# Nanobody mutations against a YCII-related domain protein

The target is a YCII-related domain-containing protein from Emcibacteraceae.

Target sequence: MNRYEVAIYNEAVRQAYAEGKKHPNYDKAWGDLRYLEVEAESEEDALRIVEKHHPPRHGFIIGDIMLLKEFID

Starting nanobody, numbered sequentially rather than by an antibody scheme: QVQLQESGGGLVQAGGSLRLSCAASGRTSSLRAVGWFRQAPGKEREFVATIILSDGSTYYTDSVKGRFTISRDNAKNTVYLQMNSLKPDDTAVYYCAAGHSATYKWNPPEIRIYWGQGTQVTVSS

Backbone model:
Amino acid sequence: MNRYEVAIYNEAVRQAYAEGKKHPNYDKAWGDLRYLEVEAESEEDALRIVEKHHPPRHGFIIGDIMLLKEFID
Amino acid sequence: QVQLQESGGGLVQAGGSLRLSCAASGRTSSLRAVGWFRQAPGKEREFVATIILSDGSTYYTDSVKGRFTISRDNAKNTVYLQMNSLKPDDTAVYYCAAGHSATYKWNPPEIRIYWGQGTQVTVSS
């Protein structure tokens, strides 16, 4: 089991805010890049977990993924 | 770490065909999209095509629609660009690109893009 950091934001939220609108489902903060910590067995599994909760069809964009190597044997 | 290697470029007469290959190595299981870009001398690098690896969806810039086809090897790790009915305007260095997001829009600066070194395509009249 590894720990990953996933950089993510919502493009639909970003565009709504730029147009002076409010997104019906996600707050304004999702328009800014944020970093999620995910425990998973691989990078692929980490992305699958993130995509399940933050699907691309709902506007979520994954920018990068990084293995956090602290405390990994 | 993802490494991309293009091949298949060369000199071809207008109306001809070429197939470019992009071989991916390293941590490839977390990739979600692969694309092709091109850059002609004195011009900005421009988008050509994307394939979304999860569902095989494809996207093309208008000037190549109906002439170019992006595809992937079912054995994985290689993506192709079949270029038919080539025109002199298609002359450029072609770059393979890969990323972790299932999107055909590569321009947001937050998207990490892995680039290949490029392969030259020259279309003579």

All structures and outcomes are computed, not measured, with each effect reflecting how a prediction model scores the interface.

## CDR1 and the far end of CDR3

Trial 1 makes R32→Q in the binder's CDR1, where the arginine lies against target L47 and E51 and forms a salt bridge with E51. The variant scores far below its parent, the starting design, and has no reliable placement on the target. Glutamine can hydrogen bond but is shorter and neutral, so the loss of the charge pair is a likely cause.

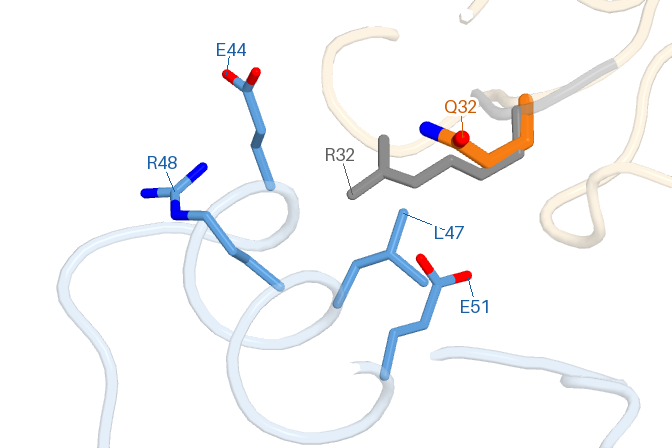
R32→Q with target E44, L47, R48 and E51, showing the old side chain in gray, the new one in orange and target residues in blue. Dashes in these pictures mark polar contacts in a single prediction; the text counts only contacts that most of the models share.

Trial 2 tests P109→K in CDR3, replacing a proline that has no consistent contact with the target. The mutation is predicted to be helpful, and this design becomes the parent. The lysine finds no lasting partner either, although binder S101 now rests on target I61. The effect may be indirect, through loop shape or added positive charge near an acidic target, but the contacts do not settle this.

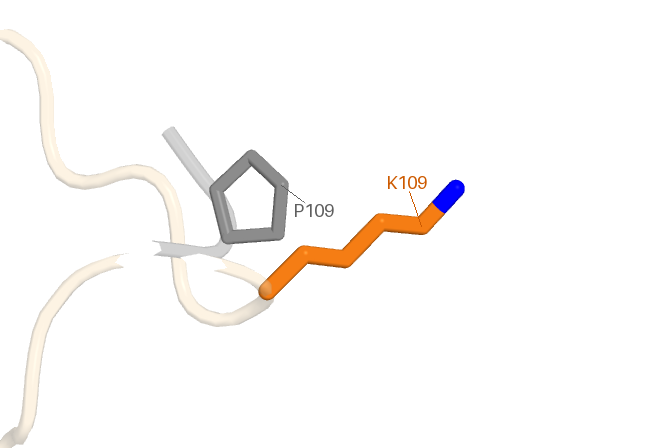
P109→K, with no target residue near enough to draw.

Trial 3 is R112→S, also in CDR3. The arginine makes a main-chain hydrogen bond with the backbone of target G63, and both touches and forms a salt bridge with target D64. Serine scores far below the parent, leaving the binding mode uncertain. It has the same backbone groups, which suggests that the long, charged side chain helps hold this segment in place.

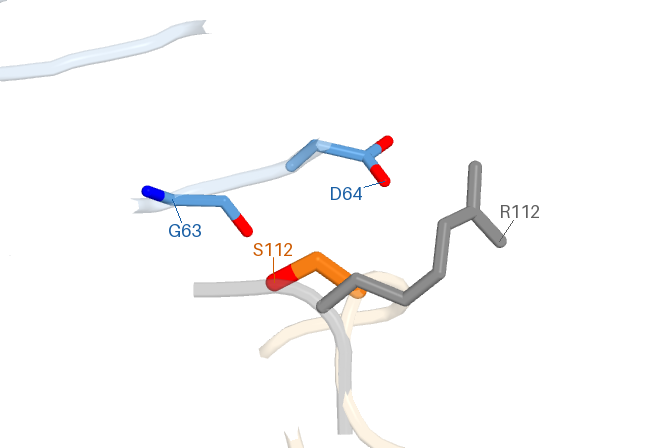
R112→S, overlaid on the parent's pose, with target G63 and D64.

Trial 4 makes R32→V, replacing the arginine that touches target L47 and pairs with target E51. This is predicted to be very harmful, and no dependable complex emerges. Valine could in principle suit a leucine neighbor, but it is short and offers nothing to a glutamate. Hydrophobic character alone appears insufficient here.

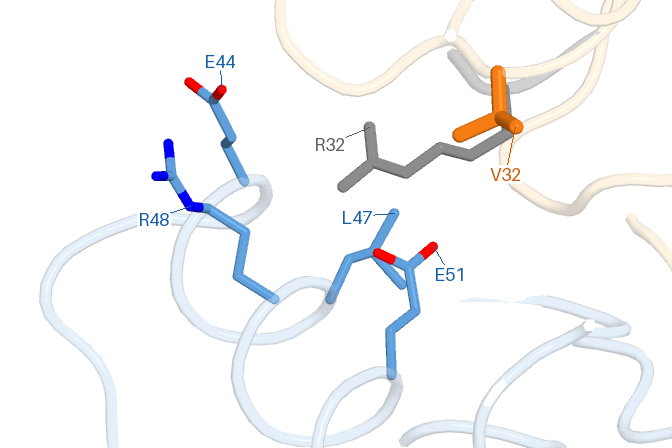
R32→V, overlaid on the parent's pose, with target E44, L47, R48 and E51.

Trial 5 tries S30→T in CDR1, where the serine sits against target E43 and hydrogen bonds to it. The variant scores about level with the parent and is not kept. Threonine loses that bond but touches target E43, E44 and I65, while binder R27 gains a salt bridge with E43. These gains and the lost bond may roughly cancel.

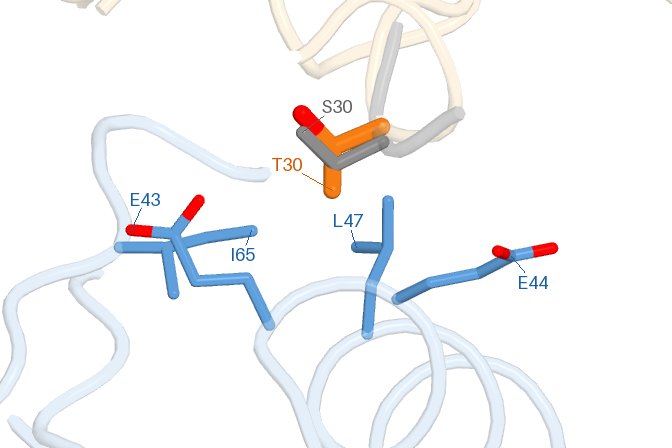
S30→T with target E43, E44, L47 and I65.

Trial 6 puts R112→Y at the position that bonds to the backbone of target G63 and pairs with target D64. The score falls far below the parent's, and the nanobody cannot be placed with confidence. Since a large aromatic residue fares as badly as serine, the missing property is probably positive charge or flexible reach, not simply bulk.

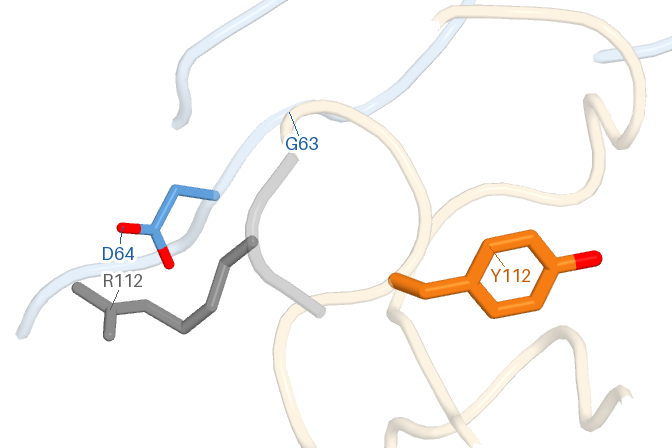
R112→Y, overlaid on the parent's pose, with target G63 and D64.

## CDR2, the target helix and the neighboring strand

Trial 7 makes S54→I in CDR2, where the serine has no regular target partner. The mutation is predicted to be harmless but brings no gain, so the parent stays. Isoleucine only grazes target E51. Elsewhere, binder R27 forms a salt bridge with target E43, and binder R32 comes near the like charge of target R48. Position 54 seems too peripheral for this extra hydrophobic surface to matter.

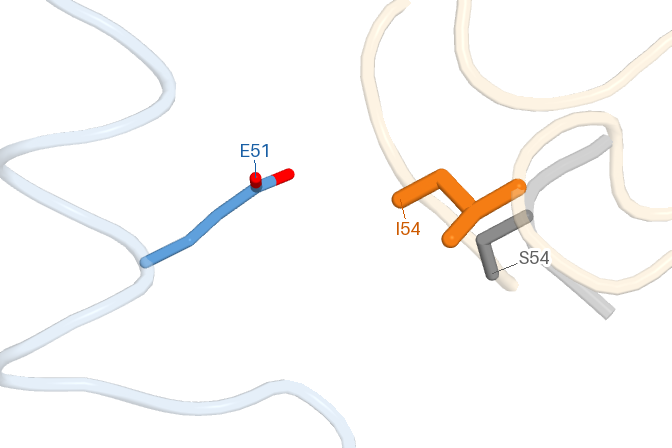
S54→I with target E51.

Trial 8 tests S101→G in CDR3. The serine rests on target I61 and I62 and hydrogen bonds to the backbone of I62. Glycine scores above the parent and is carried forward with K109. The bond to I62 now runs from main chain to main chain, and binder T103 gains a hydrogen bond to target E11, although binder I111 leaves target I61. Removing the side chain probably lets the loop settle against the backbone of the target strand.

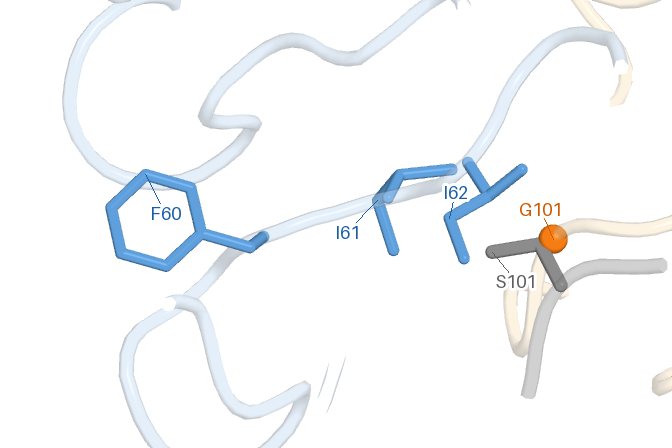
S101→G with target F60, I61 and I62.

Trial 9 is S30→N, at the serine that touches and hydrogen bonds to target E43. It is predicted to be harmful. Asparagine keeps both interactions and also reaches target E44 and L47, while binder E110 loses touch with target L33. A polar amide may be a poor neighbor for L47, or it may shift the binder. More local contacts do not guarantee a higher score.

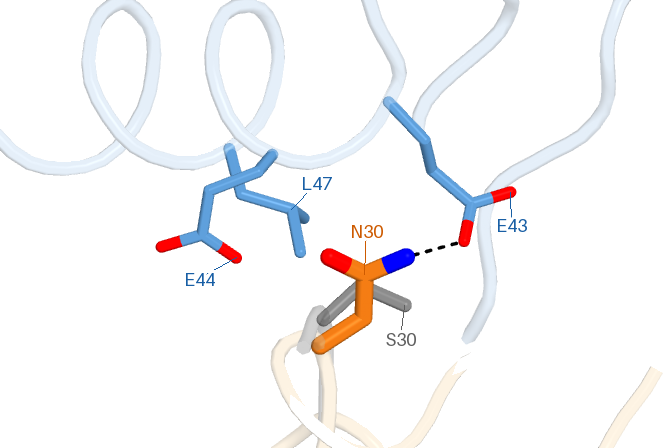
S30→N with target E43, E44 and L47.

Trial 10 makes H100→E in CDR3, where the histidine lies on target I62 and I65. The variant scores far below the parent, with no trustworthy pose. A plausible reason is that glutamate replaces a flat ring suited to these isoleucines with a negative charge, close to the acidic target residues E43 and D64.

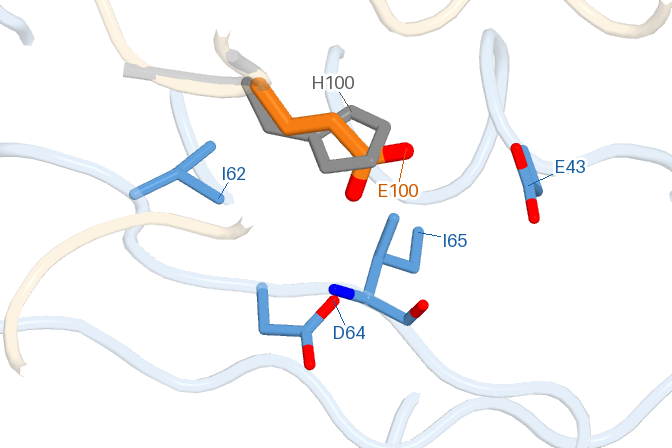
H100→E, overlaid on the parent's pose, with target E43, I62, D64 and I65.

Trial 11 tries R112→K. In this parent, the arginine has its backbone bond with target G63 and leans on target D64. The swap is predicted to be harmless, with about the same score, and arginine is retained. Lysine reproduces both contacts. Set beside serine and tyrosine, it suggests that this position needs a long, positive side chain, without requiring arginine's particular tip.

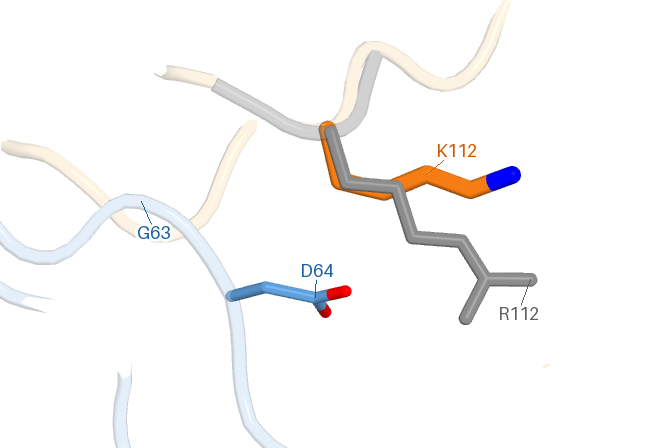
R112→K with target G63 and D64.

## CDR1 along the target helix

Trial 12 makes R27→N, at an arginine that only brushes target E43 in the current parent. The score is essentially unchanged, and the mutation is not adopted. Asparagine makes the same marginal contact. The salt bridge that binder R27 forms in some other designs therefore looks dispensable.

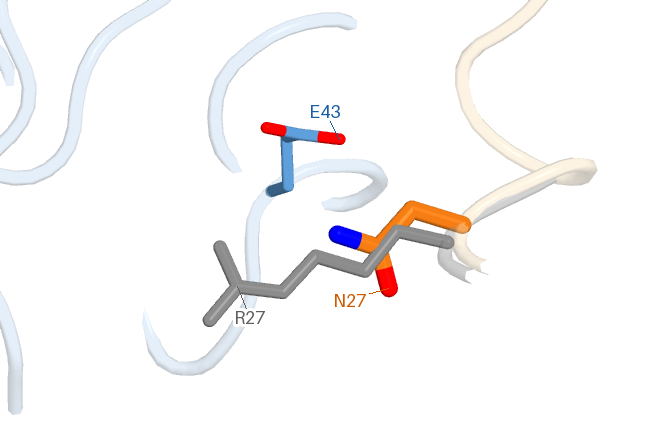
R27→N with target E43.

Trial 13 applies S30→T to the parent carrying G101, in which the serine still touches and hydrogen bonds to target E43. The variant scores above the parent and replaces it. Threonine gives up the bond and nestles among target E43, E44, L47 and I65, while binder E110 loses some packing against target R14. The added methyl group probably helps fill the space between helix and strand. The L47 contact is absent in trial 5, so the value of this mutation may depend on how CDR3 seats the binder.

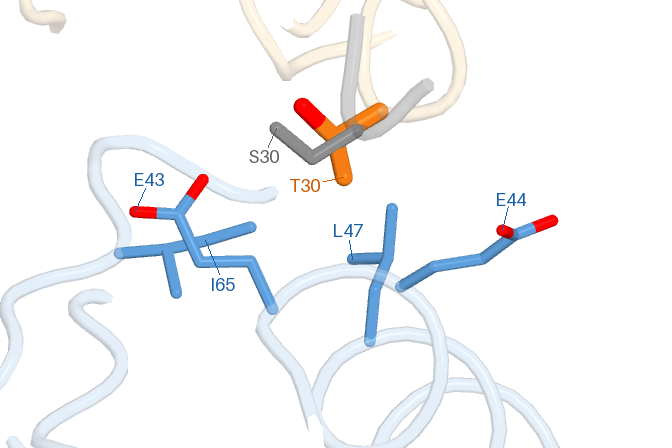
S30→T with target E43, E44, L47 and I65.

Trial 14 tests R32→K, where the arginine rests on target L47 and forms the salt bridge with target E51. Lysine scores far below the parent. It keeps the salt bridge but loses L47, so charge alone is not enough. Together with glutamine and valine, this suggests that arginine's reach and broad, flat tip let it serve both target residues at once.

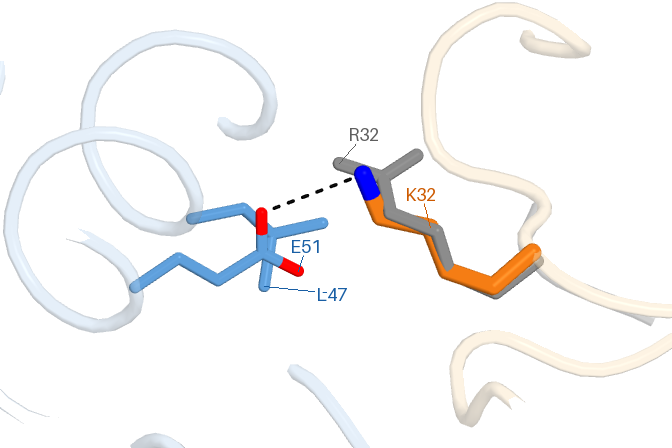
R32→K with target L47 and E51.

## The middle of CDR3 and the helix–strand junction

Trial 15 makes T103→Q in CDR3, at a threonine that hydrogen bonds to target E11 and touches target I61. The mutation is predicted to be harmful. Glutamine keeps I61 but loses the bond. Binder K105 trades packing on E11 for a salt bridge with it, and binder I111 reaches target G63, but binder T30 and H100 lose target I65 and I62, respectively. The longer side chain seems to disturb the fit across both loops.

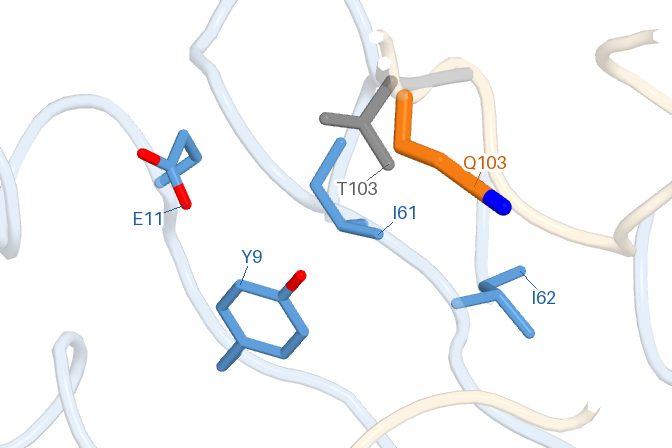
T103→Q with target Y9, E11, I61 and I62.

Trial 16 tries T103→N at the same threonine between target E11 and I61. This variant scores far below the parent. Asparagine also keeps I61 without bonding to E11, and the changes at binder T30, H100 and I111 recur. In addition, binder K105 loses its hydrogen bond to target Q15. Neither amide appears able to mimic threonine's compact pairing of a hydroxyl and a methyl group.

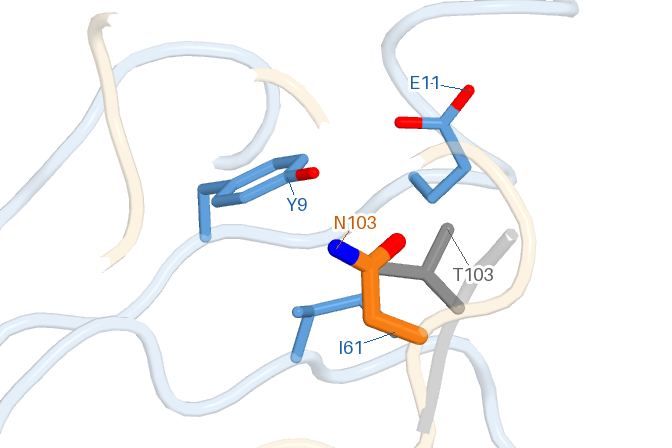
T103→N with target Y9, E11 and I61.

Trial 17 is G101→I, at the glycine whose backbone bonds to that of target I62. It is predicted to be very harmful, and the complex has no well-defined arrangement. Although the nearby target isoleucines are hydrophobic, a bulky, branched side chain probably keeps the two backbones apart. That fits the order at this position: glycine, then serine, then isoleucine.

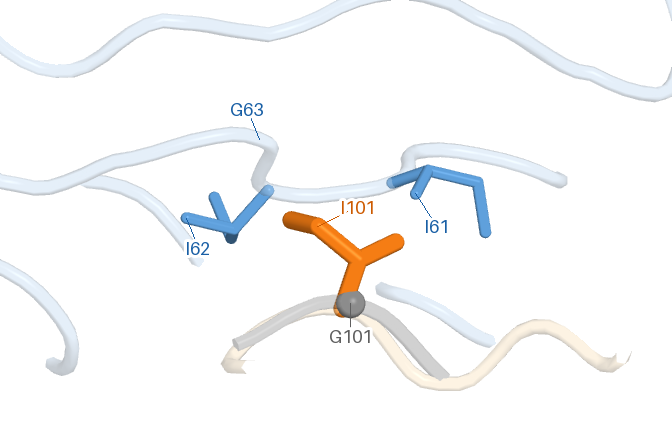
G101→I, overlaid on the parent's pose, with target I61, I62 and G63.

Trial 18 makes T30→Y, where the threonine contacts target E43, E44, L47 and I65. Tyrosine scores below the parent. Its ring lies farther along the helix, on target L47, R48 and E51. Meanwhile binder R32, H100 and K105 lose their packing against target L47, I65 and E11, respectively. The ring is probably too large for threonine's niche and competes with R32 for space.

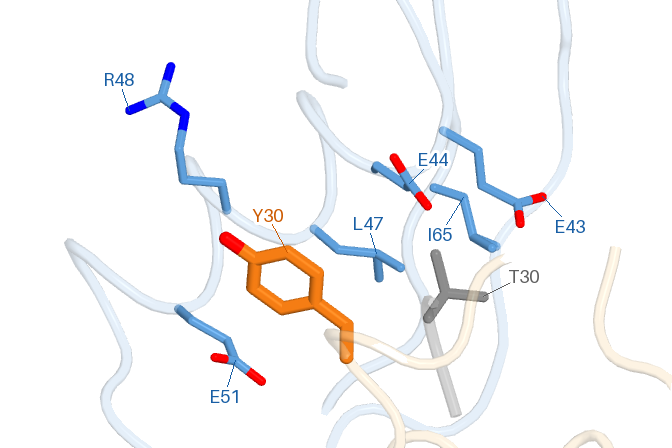
T30→Y with target E43, E44, L47, R48, E51 and I65.

## The whole interface

The best design is the one from trial 13, which carries P109→K, S101→G and S30→T. It scores far above the starting nanobody, and its interface is predicted with confidence.

Final sequence: QVQLQESGGGLVQAGGSLRLSCAASGRTSTLRAVGWFRQAPGKEREFVATIILSDGSTYYTDSVKGRFTISRDNAKNTVYLQMNSLKPDDTAVYYCAAGHGATYKWNPKEIRIYWGQGTQVTVSS

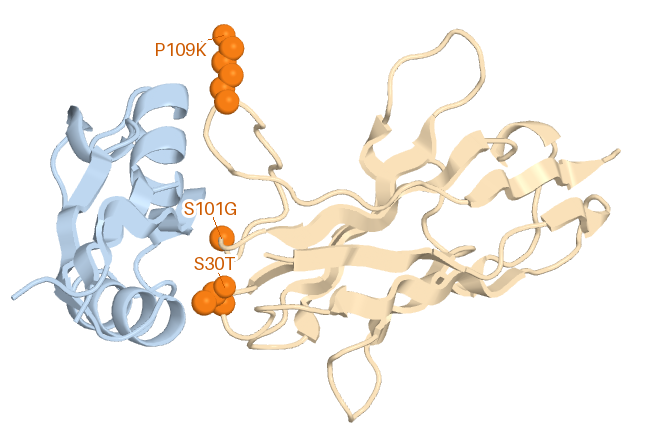
The final complex, with the target in pale blue, the binder in pale orange and the side chains that differ from the start as orange spheres.

Along the target helix from E43 to E51, the predictions favor a compact threonine at binder position 30 and an arginine at 32 that both covers L47 and pairs with E51. Along the target strand from I61 to I65, they favor histidine at binder position 100 against the isoleucines, glycine at 101 for backbone pairing, and arginine or lysine at 112 beside D64. Threonine at binder position 103 links target I61 and E11.

Binder K105 contacts target E11 and Q15, and binder E110 pairs with target R14, but neither is tested by mutation. Lysine is favored over proline at binder position 109 without a steady contact, while positions 27 and 54 tolerate the changes tried.

On the binder, the predictions disfavor bulk at 30 or 101, amides at 30 or 103, a negative charge at 100, loss of the positive charge at 112, and every tested replacement of R32, including lysine.